The target was an Rrf2 family transcriptional regulator from Planctomycetia.

Target sequence: MWPSLHGGLTMHISAKTEYACVAILELASRFSDNAPVRIKDIAERHGIPNRFLVQILLQLKGAGLVISIRGASGGYRLAHSPKDISLGQVMAIVDGHANEVFQNSENSTPLSSVLLATWNQMLSQQTSQLHKISIADLLERSHGQSEAMYYI

Starting minibinder sequence: GDEEIEEVLERLVAAYRERKDELEDGDGDPFEDVIADVGDELQDPLWKLSQEEFNLVMELFEERIEED

In silico complex, binder last:
């Protein structure tokens, strides 16, 4: 049975996954400050619904990417340098489903098998590329955008 | 299901009530502090809930702790 092909071979990114990546970037931007960031501050700054953010942070904490700190100065921090966290890693933890792979259950012919292998190779390359992008890389790109705007 | 939702909810409420005195030592948000601590204790039940089930659990939890 073929997987759903909404939009063909495009990558589907859920709102929850987008929120998780934004939350990680916010924590990464504060990593050198060594100051924890509260759930409410992340949610308010980026327009993330609080209950999504709570579940996201619990998932990231369970995976060892963030730590929580109690008390008046508490909140969340990255457990590792942004250089050691990849975009693909964050997406895999929160999504629970990697990109679907195409299966050859009912159309088992040599031609269809080659086509499915080709499609799955492209999906695998996409996933591999996401795992090569560090959170630090994304932060550097955002700083470059800000500097470019100031050259006008 | 419903049984998992009630189990997670009861654990959250119990953890909040048990830690309430410790959380009153500062200006911290008791809700955030309990969530941070309970995350290590309830990981498997929390990971098994759908987003909709988790949202319901959190809504019911907030109602229960507001009745103080």
């Amino acid at each position: 049975m073929w997987p759903s092909l909404h939009g063909g071979l495009t990558m589907h990114i859920s709102a929850k996954t987008e929120y998780a990546c934004v939350a990680i970037l916010e924590l990464a931007s504060r990593f050198s400050d060594n100051a924890p960031v509260r759930i409410k501050d992340i949610a308010e700054r980026h327009g993330i619904p609080n209950r999504f953010l709570v579940q996201i942070l619990l998932q990231l904490k369970g995976a060892g990417l963030v730590i929580s700190i109690r008390g008046a100065s508490g909140g969340y921090r990255l457990a590792h340098s942004p250089k050691d966290i990849s975009l693909g890693q964050v997406m895999a933890i929160v999504d629970g489903h990697a990109n679907e792979v195409f299966q050859n259950s009912e159309n088992s012919t040599p031609l269809s098998s080659v086509l499915l292998a080709t499609w799955n190779q492209m999906l695998s390359q996409q996933t591999s590329q996401l795992h090569k992008i560090s959170i630090a890389d994304l932060l550097e790109r955002s700083h470059g955008q800000s500097e470019a705007m100031y050259y006008i | 299901g419903d049984e998992e939702i009630e189990e997670v909810l009861e654990r959250l409420v119990a953890a909040y009530r048990e830690r309430k005195d410790e959380l009153e030592d500062g200006d911290g948000d008791p809700f955030e502090d309990v969530i941070a601590d309970v995350g290590d204790e309830l990981q498997d039940p929390l990971w098994k809930l759908s987003q909709e089930e988790f949202n319901l659990v959190m809504e019911l939890f907030e109602e229960r702790i507001e009745e103080d």

All structures and outcomes here were computed rather than measured, with each effect judged by comparing how the predicted interfaces scored.

## Trial 1: R19Q/D27I/D29W

We begin with R19Q/D27I/D29W. The binder's Arg19, in helix 1, had no stable target contact. In the following loop, Asp27 grazed target Ala72, and Asp29 grazed target Arg38 and Lys40. The combination was predicted to be harmful, so the starting design remained the parent, the design on which the next trial was built. The variant could not be placed reliably on the target, perhaps because bulky hydrophobic groups suited this basic patch less well than aspartates.

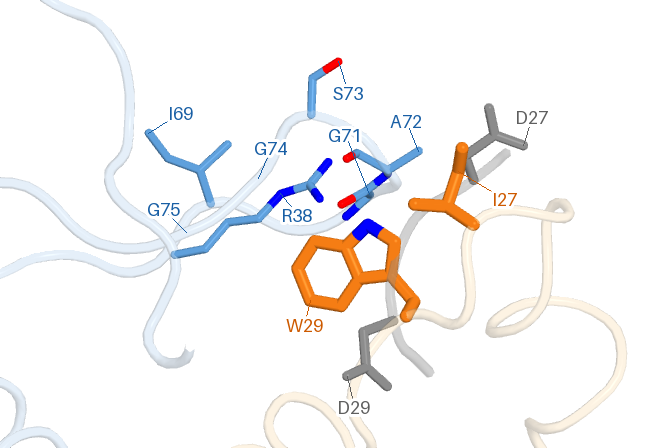
D29W and D27I, with old side chains in gray, new ones in orange, and target residues including Arg38, Gly71 and Ala72 in blue. These views use one predicted model apiece and draw its polar contacts as dashes; the text goes by what most predictions agree on, which may be fewer bonds.

## Trial 2: A36K/F54I/E62R

Next came A36K/F54I/E62R. The backbone of Ala36, in helix 2, hydrogen-bonded to target Lys61. In helix 3, Phe54 rested against target Val54, Gln55 and Leu58, and Glu62 formed a salt bridge with target Arg51. This was a poorer predicted binder than the parent. No dependable pose emerged. Both new positive charges may have been repelled, although the lost aromatic ring could also have mattered.

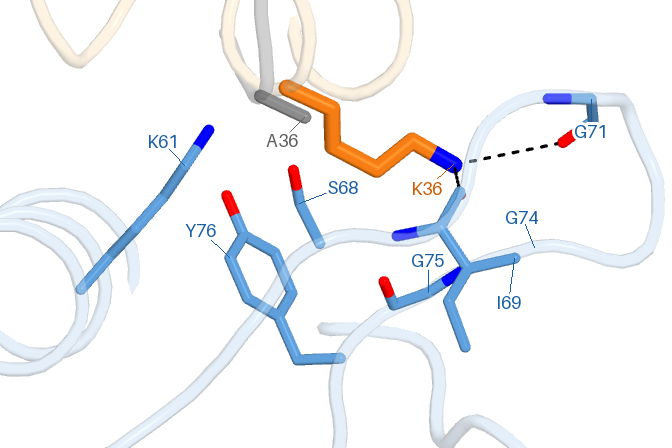
A36K, with target residues including Lys61, Ser68 and Tyr76.

## Trial 3: D29N/A36D/F54V

D29N/A36D/F54V revisited three binder residues: Asp29 near target Arg38 and Lys40, Ala36 bonded to target Lys61, and Phe54 against target Val54, Gln55 and Leu58. The result was inferior by the score, and its placement was uncertain. Valine may have covered too little of the hydrophobic patch, but its effect could not be separated from the others.

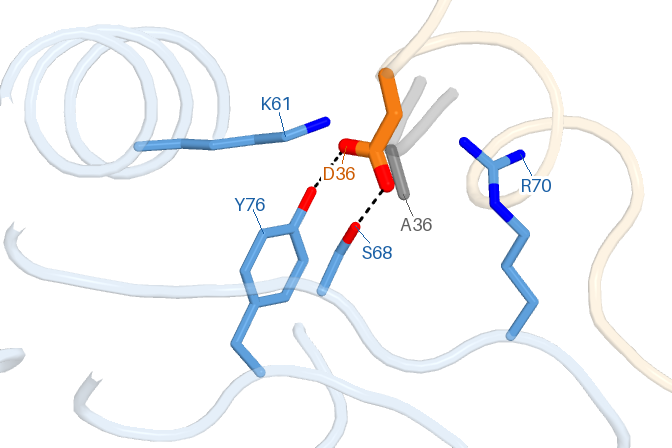
A36D beside target Lys61, Ser68, Arg70 and Tyr76.

## Trial 4: Q51M

The single mutation Q51M replaced a helix 3 glutamine that hydrogen-bonded to target Lys16 and Gln55 and leaned on target Phe52. It was predicted to be harmful. The complex was no longer well defined, plausibly because methionine, though similar in size, lacks the amide that made those bonds.

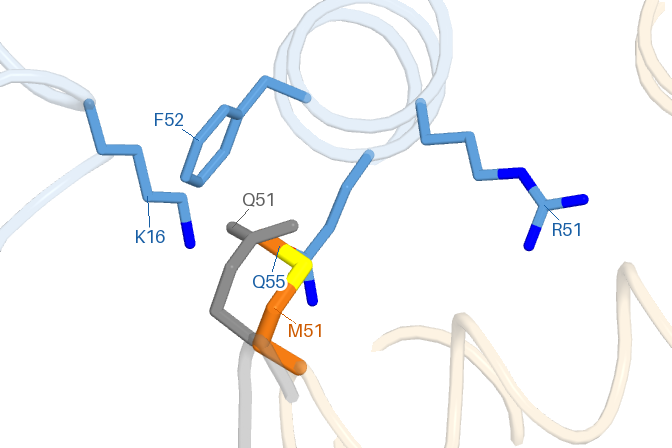
Q51M among target Lys16, Arg51, Phe52 and Gln55.

## Trial 5: I35A/F54S/E59D

I35A/F54S/E59D shortened three binder side chains. Ile35 in helix 2 and Phe54 in helix 3 both covered target Val54 and Leu58, while Glu59 just reached target Arg51. By the score, the variant was inferior to the parent. It found no clear position, and a likely explanation is that alanine and serine left little nonpolar surface to bury against the target helix.

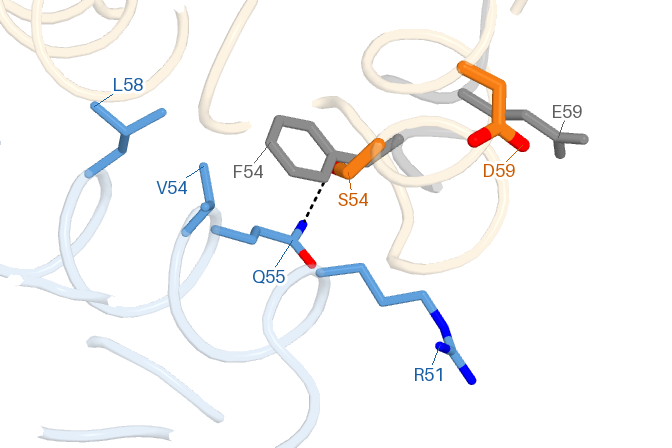
F54S and E59D, with target Arg51, Val54, Gln55 and Leu58.

## Trial 6: D29F

D29F changed only the loop aspartate at the edge of target Arg38 and Lys40. That was enough to give a poorer predicted binder, with no trustworthy pose. Tryptophan, asparagine and phenylalanine had all removed the charge here, suggesting that an acid helped near these basic residues even without close contact.

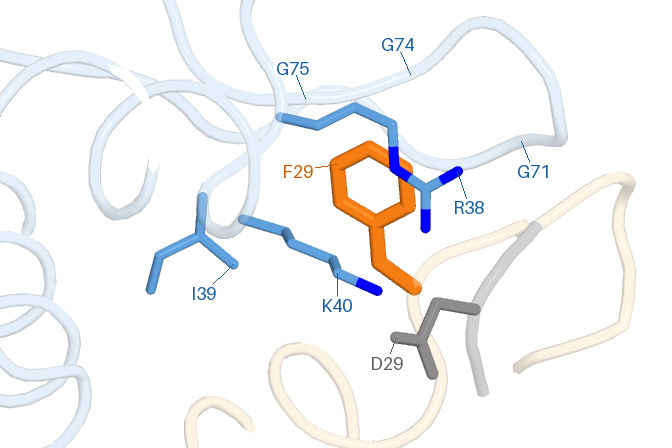
D29F, with target residues including Arg38, Ile39 and Lys40.

## Trial 7: G39L

G39L added a side chain where a helix 2 glycine lightly touched target Leu58. The mutation was predicted to be harmful, and the starting design was still the parent. The variant's docking was unresolved. Leucine against leucine might sound attractive, but there may have been too little room between the helices.

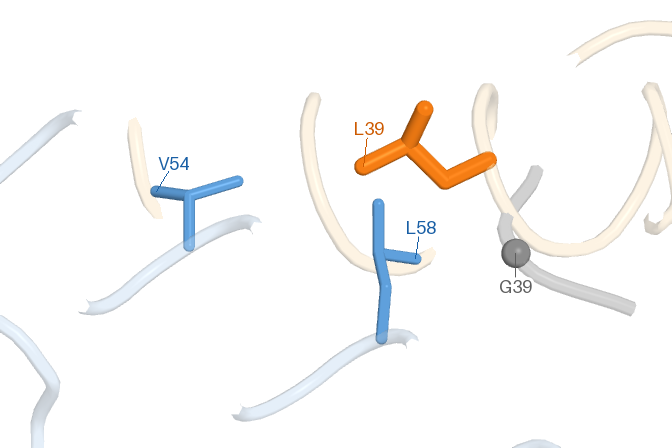
G39L opposite target Val54 and Leu58.

## Trial 8: E32D

E32D trimmed a well-connected residue in helix 2. Glu32 lay against target Arg38 and Ile39, formed a salt bridge with that arginine, and hydrogen-bonded to the backbone of target Ile39 and Lys40. The variant was a better predicted binder and became the parent.

Asp32 kept only the packing and backbone hydrogen bond with target Ile39, so its own contacts did not explain the gain. The binder also sat differently, which may have contributed: its Phe54 now met target Asn50, Arg51 and Val54, and its Trp47 had moved toward target Arg51.

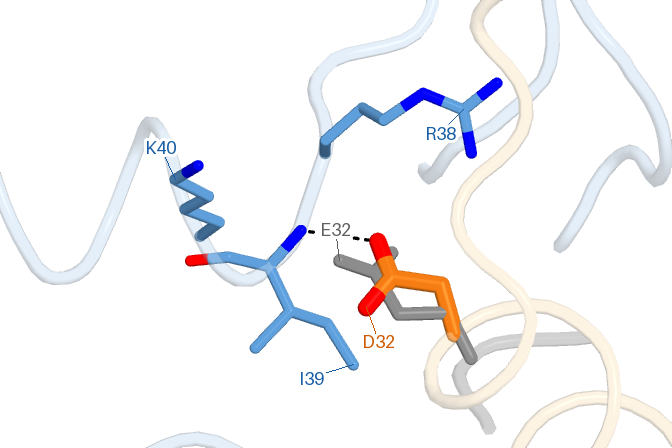
E32D beside target Arg38, Ile39 and Lys40.

## Trial 9: G26E/D40P/E62K

G26E/D40P/E62K put one mutation in each helix. In the new parent, Gly26 and Glu62 had no lasting target contact, and Asp40 only brushed target Leu58 and Lys61. The set was inferior by the score and yielded no reliable complex. Proline may have disrupted helix 2, since it cannot donate a backbone hydrogen bond, and lysine may have been unwelcome near a basic surface.

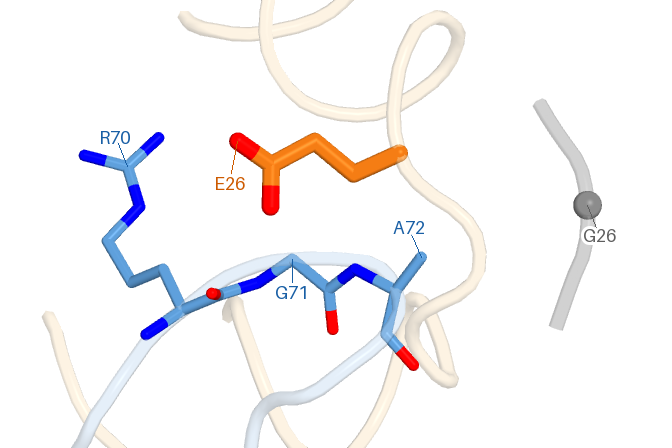
G26E, with the variant overlaid on the earlier design's pose, near target Arg70, Gly71 and Ala72.

## Trial 10: Q51E

Q51E put a charge on the binder's Gln51, which by now only skimmed target Pro49, Arg51 and Phe52. It was predicted to be harmless, scoring about level with the parent, and was not kept. Glu51 packed against target Pro49 and hydrogen-bonded to the backbone of target Asn50 and Arg51, while binder Asp27 settled against target Ala72. A polar group seemed to fit here, but extra contacts did not guarantee an improvement.

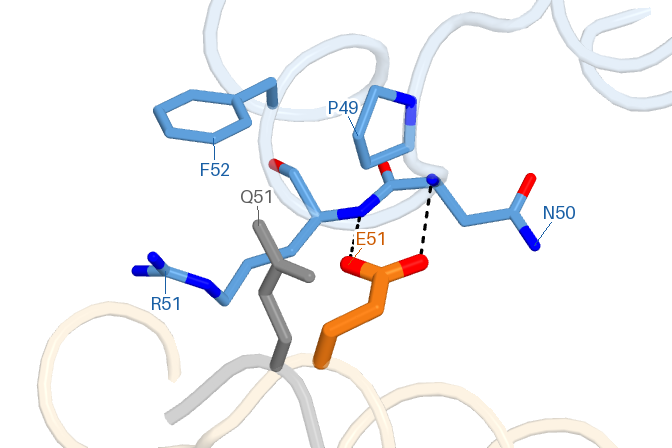
Q51E with target Pro49, Asn50, Arg51 and Phe52.

## Trial 11: W47E

W47E replaced a helix 2 tryptophan that lay across target Arg51, Phe52 and Gln55 and bonded to that arginine through its own backbone. A poorer predicted binder resulted. Glu47 preserved the backbone hydrogen bond but lost the packing, so the large ring probably supplied useful surface in this parent.

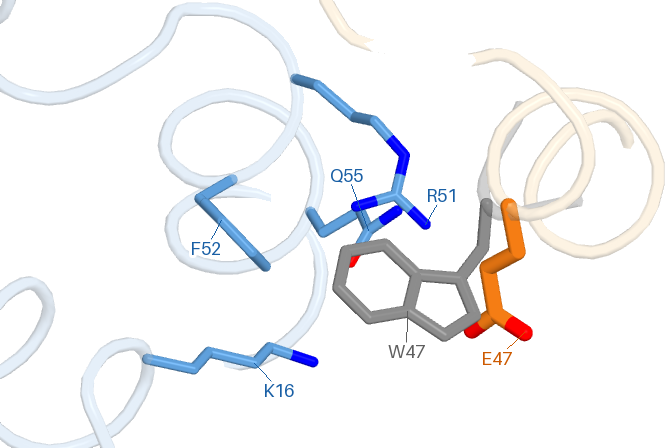
W47E near target Lys16, Arg51, Phe52 and Gln55.

## Trial 12: D32S/D33Y/Q51M

D32S/D33Y/Q51M replaced two neighboring acids in helix 2, along with the glutamine that skimmed target Pro49, Arg51 and Phe52. Asp32 hydrogen-bonded to the target backbone at Ile39, and Asp33 did so at target Gly71. The combination was predicted to be very harmful. No convincing pose remained, possibly because two backbone anchors were disturbed at once, although Q51M had also been unfavorable alone in the starting design.

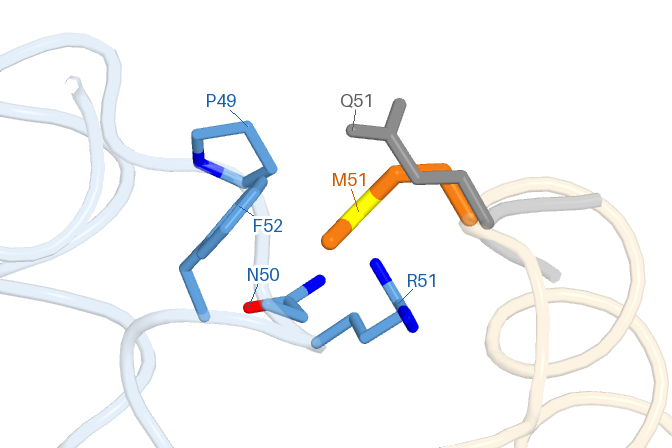
Q51M, with the variant overlaid on the earlier design's pose, beside target Pro49, Asn50, Arg51 and Phe52.

## Trial 13: I35N/G39V/F54M

With I35N/G39V/F54M, we return to the binder's hydrophobic face. Ile35 pressed on target Val54 and Leu58, Gly39 grazed that leucine, and Phe54 contacted target Asn50, Arg51 and Val54. The variant was far inferior by the score and could not be positioned with confidence. Burying a polar asparagine, crowding the glycine site and removing the ring could each have contributed.

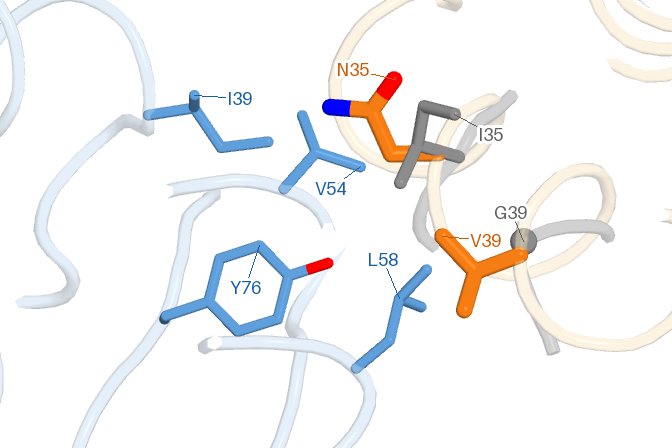
I35N and G39V, with the variant overlaid on the earlier design's pose, facing target Ile39, Val54, Leu58 and Tyr76.

## Trial 14: D27G/D32E/W47E

Now consider D27G/D32E/W47E. The loop's Asp27 barely reached target Ala72, Asp32 held target Ile39, and Trp47 covered target Arg51, Phe52 and Gln55. Together the mutations were predicted to be helpful, and all three passed into the new parent.

Glu32 regained its salt bridge with target Arg38 and bonded to the backbone of both target Ile39 and Lys40. Glu47 kept the backbone bond to target Arg51 and packed against target Gln55. Gly27 lightly touched target Gly71 and Ala72, and binder Leu23 gained contact with target Arg70.

Notice that W47E had been unfavorable alone, and that D32E undid an earlier gain. Glycine may have let the loop adjust so that both glutamates fitted better, but no trial isolated it.

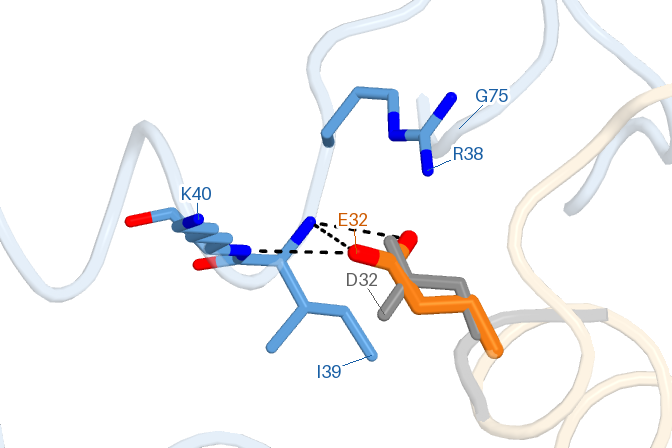
D32E with target Arg38, Ile39, Lys40 and Gly75.

## Trial 15: E22D/G26E/M58E

E22D/G26E/M58E altered helices 1 and 3. Glu22 formed a salt bridge with target Arg70, Gly26 shared a backbone-to-backbone hydrogen bond with target Ala72, and Met58 rested on target Asn50. The variant was superior by the score and took over as the parent.

Glu26 retained the backbone bond while packing and forming a salt bridge with target Arg70, which Asp22 now hardly touched. Glu58 only grazed target Lys40, and binder Asp33 gained a salt bridge with target Arg38. Position 26 may have offered a better approach to the arginine. If so, the loss in trial 9, which also included G26E, reflected its companion mutations or its different parent.

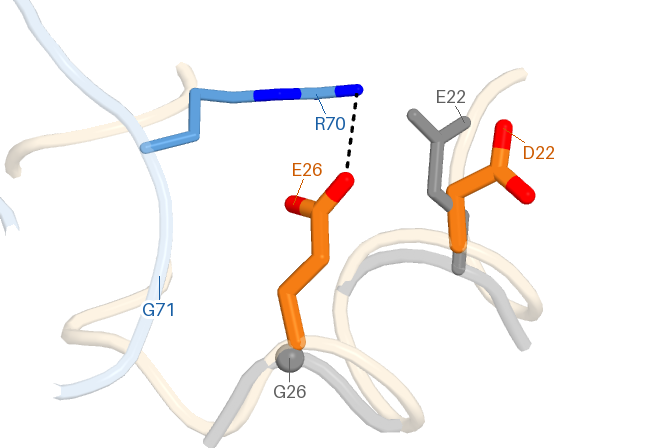
G26E and E22D beside target Arg70 and Gly71.

## Trial 16: I5V/S50T/E52D

I5V/S50T/E52D made three conservative changes. Ile5 in helix 1 and Glu52 in helix 3 had no persistent target contact, and the loop residue Ser50 brushed target Arg51. The set was predicted to be harmless but offered no clear gain, so the parent stayed. Thr50 brushed the same arginine and the other two remained out of contact, which probably explains why so little changed.

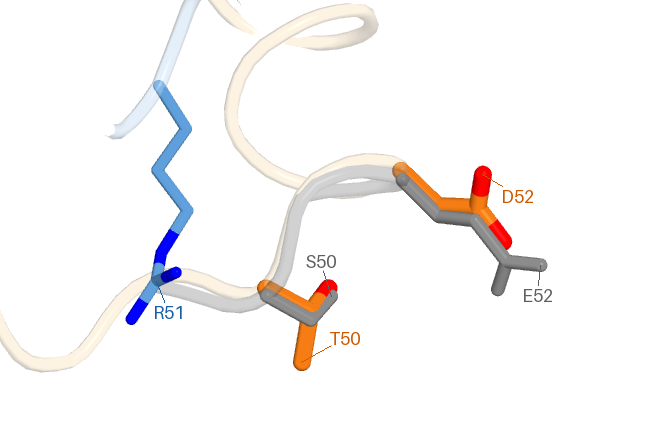
S50T and E52D, with target Arg51.

## Trial 17: E26Y/D37Y/F54L

E26Y/D37Y/F54L replaced two acids, in helices 1 and 2, that both formed salt bridges with target Arg70. It also replaced the ring lying against target Asn50, Arg51 and Val54. This was a much poorer predicted binder, without a credible pose. Tyrosine cannot supply the same charge pairing, which probably mattered, although leucine's different shape may have added to the loss.

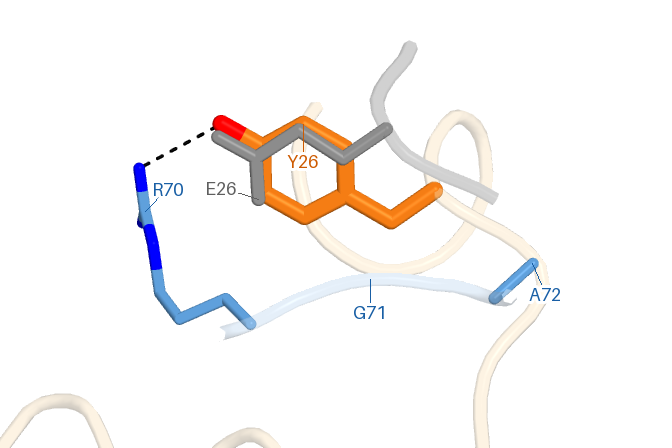
E26Y near target Arg70, Gly71 and Ala72.

## The design and its lessons

The best design came from trial 15 and was far superior to the start by the score. It carried E22D/G26E/D27G/W47E/M58E, with position 32 back at glutamate.

Final sequence: GDEEIEEVLERLVAAYRERKDDLEDEGGDPFEDVIADVGDELQDPLEKLSQEEFNLVEELFEERIEED

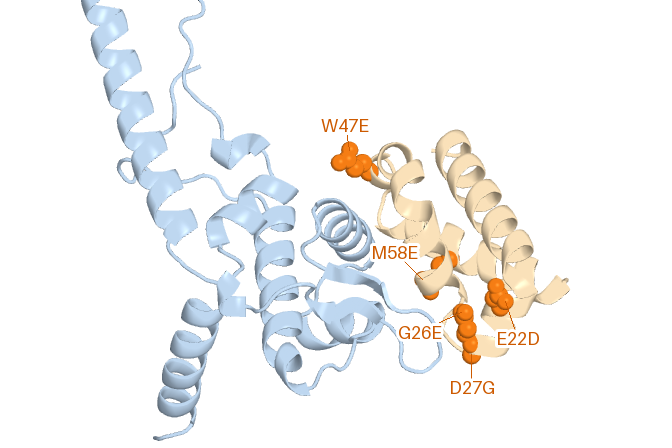
The whole final complex, with the target in pale blue, the binder in pale orange, and side chains that differ from the start as orange spheres.

So what did this target want? First, the predictions favored acids facing its arginines and exposed backbone. Binder Glu32 and Asp33 paired with target Arg38 and, between them, bonded to the backbone of target Ile39, Lys40 and Gly71. Either acid could serve at position 32, depending on its surroundings. Binder Glu26 and Asp37 paired with target Arg70, with binder Leu23 packed alongside.

Second, they favored a closely fitted hydrophobic patch, with binder Ile35 against target Val54 and Leu58, and binder Phe54 against target Asn50, Arg51 and Val54. Every variant that replaced either residue fared worse, though neither was changed alone. Around that patch, binder Gln43 rested on target Leu58, and the backbones of binder Ala36 and Leu49 bonded to target Lys61 and Arg51, respectively. Binder position 51 suited a polar glutamine or glutamate able to reach the target backbone.

Finally, single mutations argued against phenylalanine at binder position 29, leucine at 39 and methionine at 51, while losing Trp47 was unfavorable alone but tolerated in combination. Less directly, the combined mutations argued against added positive charge and a proline in helix 2. Overall, the predictions favored a binder that kept its acidic anchors, kept Ile35 and Phe54, and stayed small at position 39.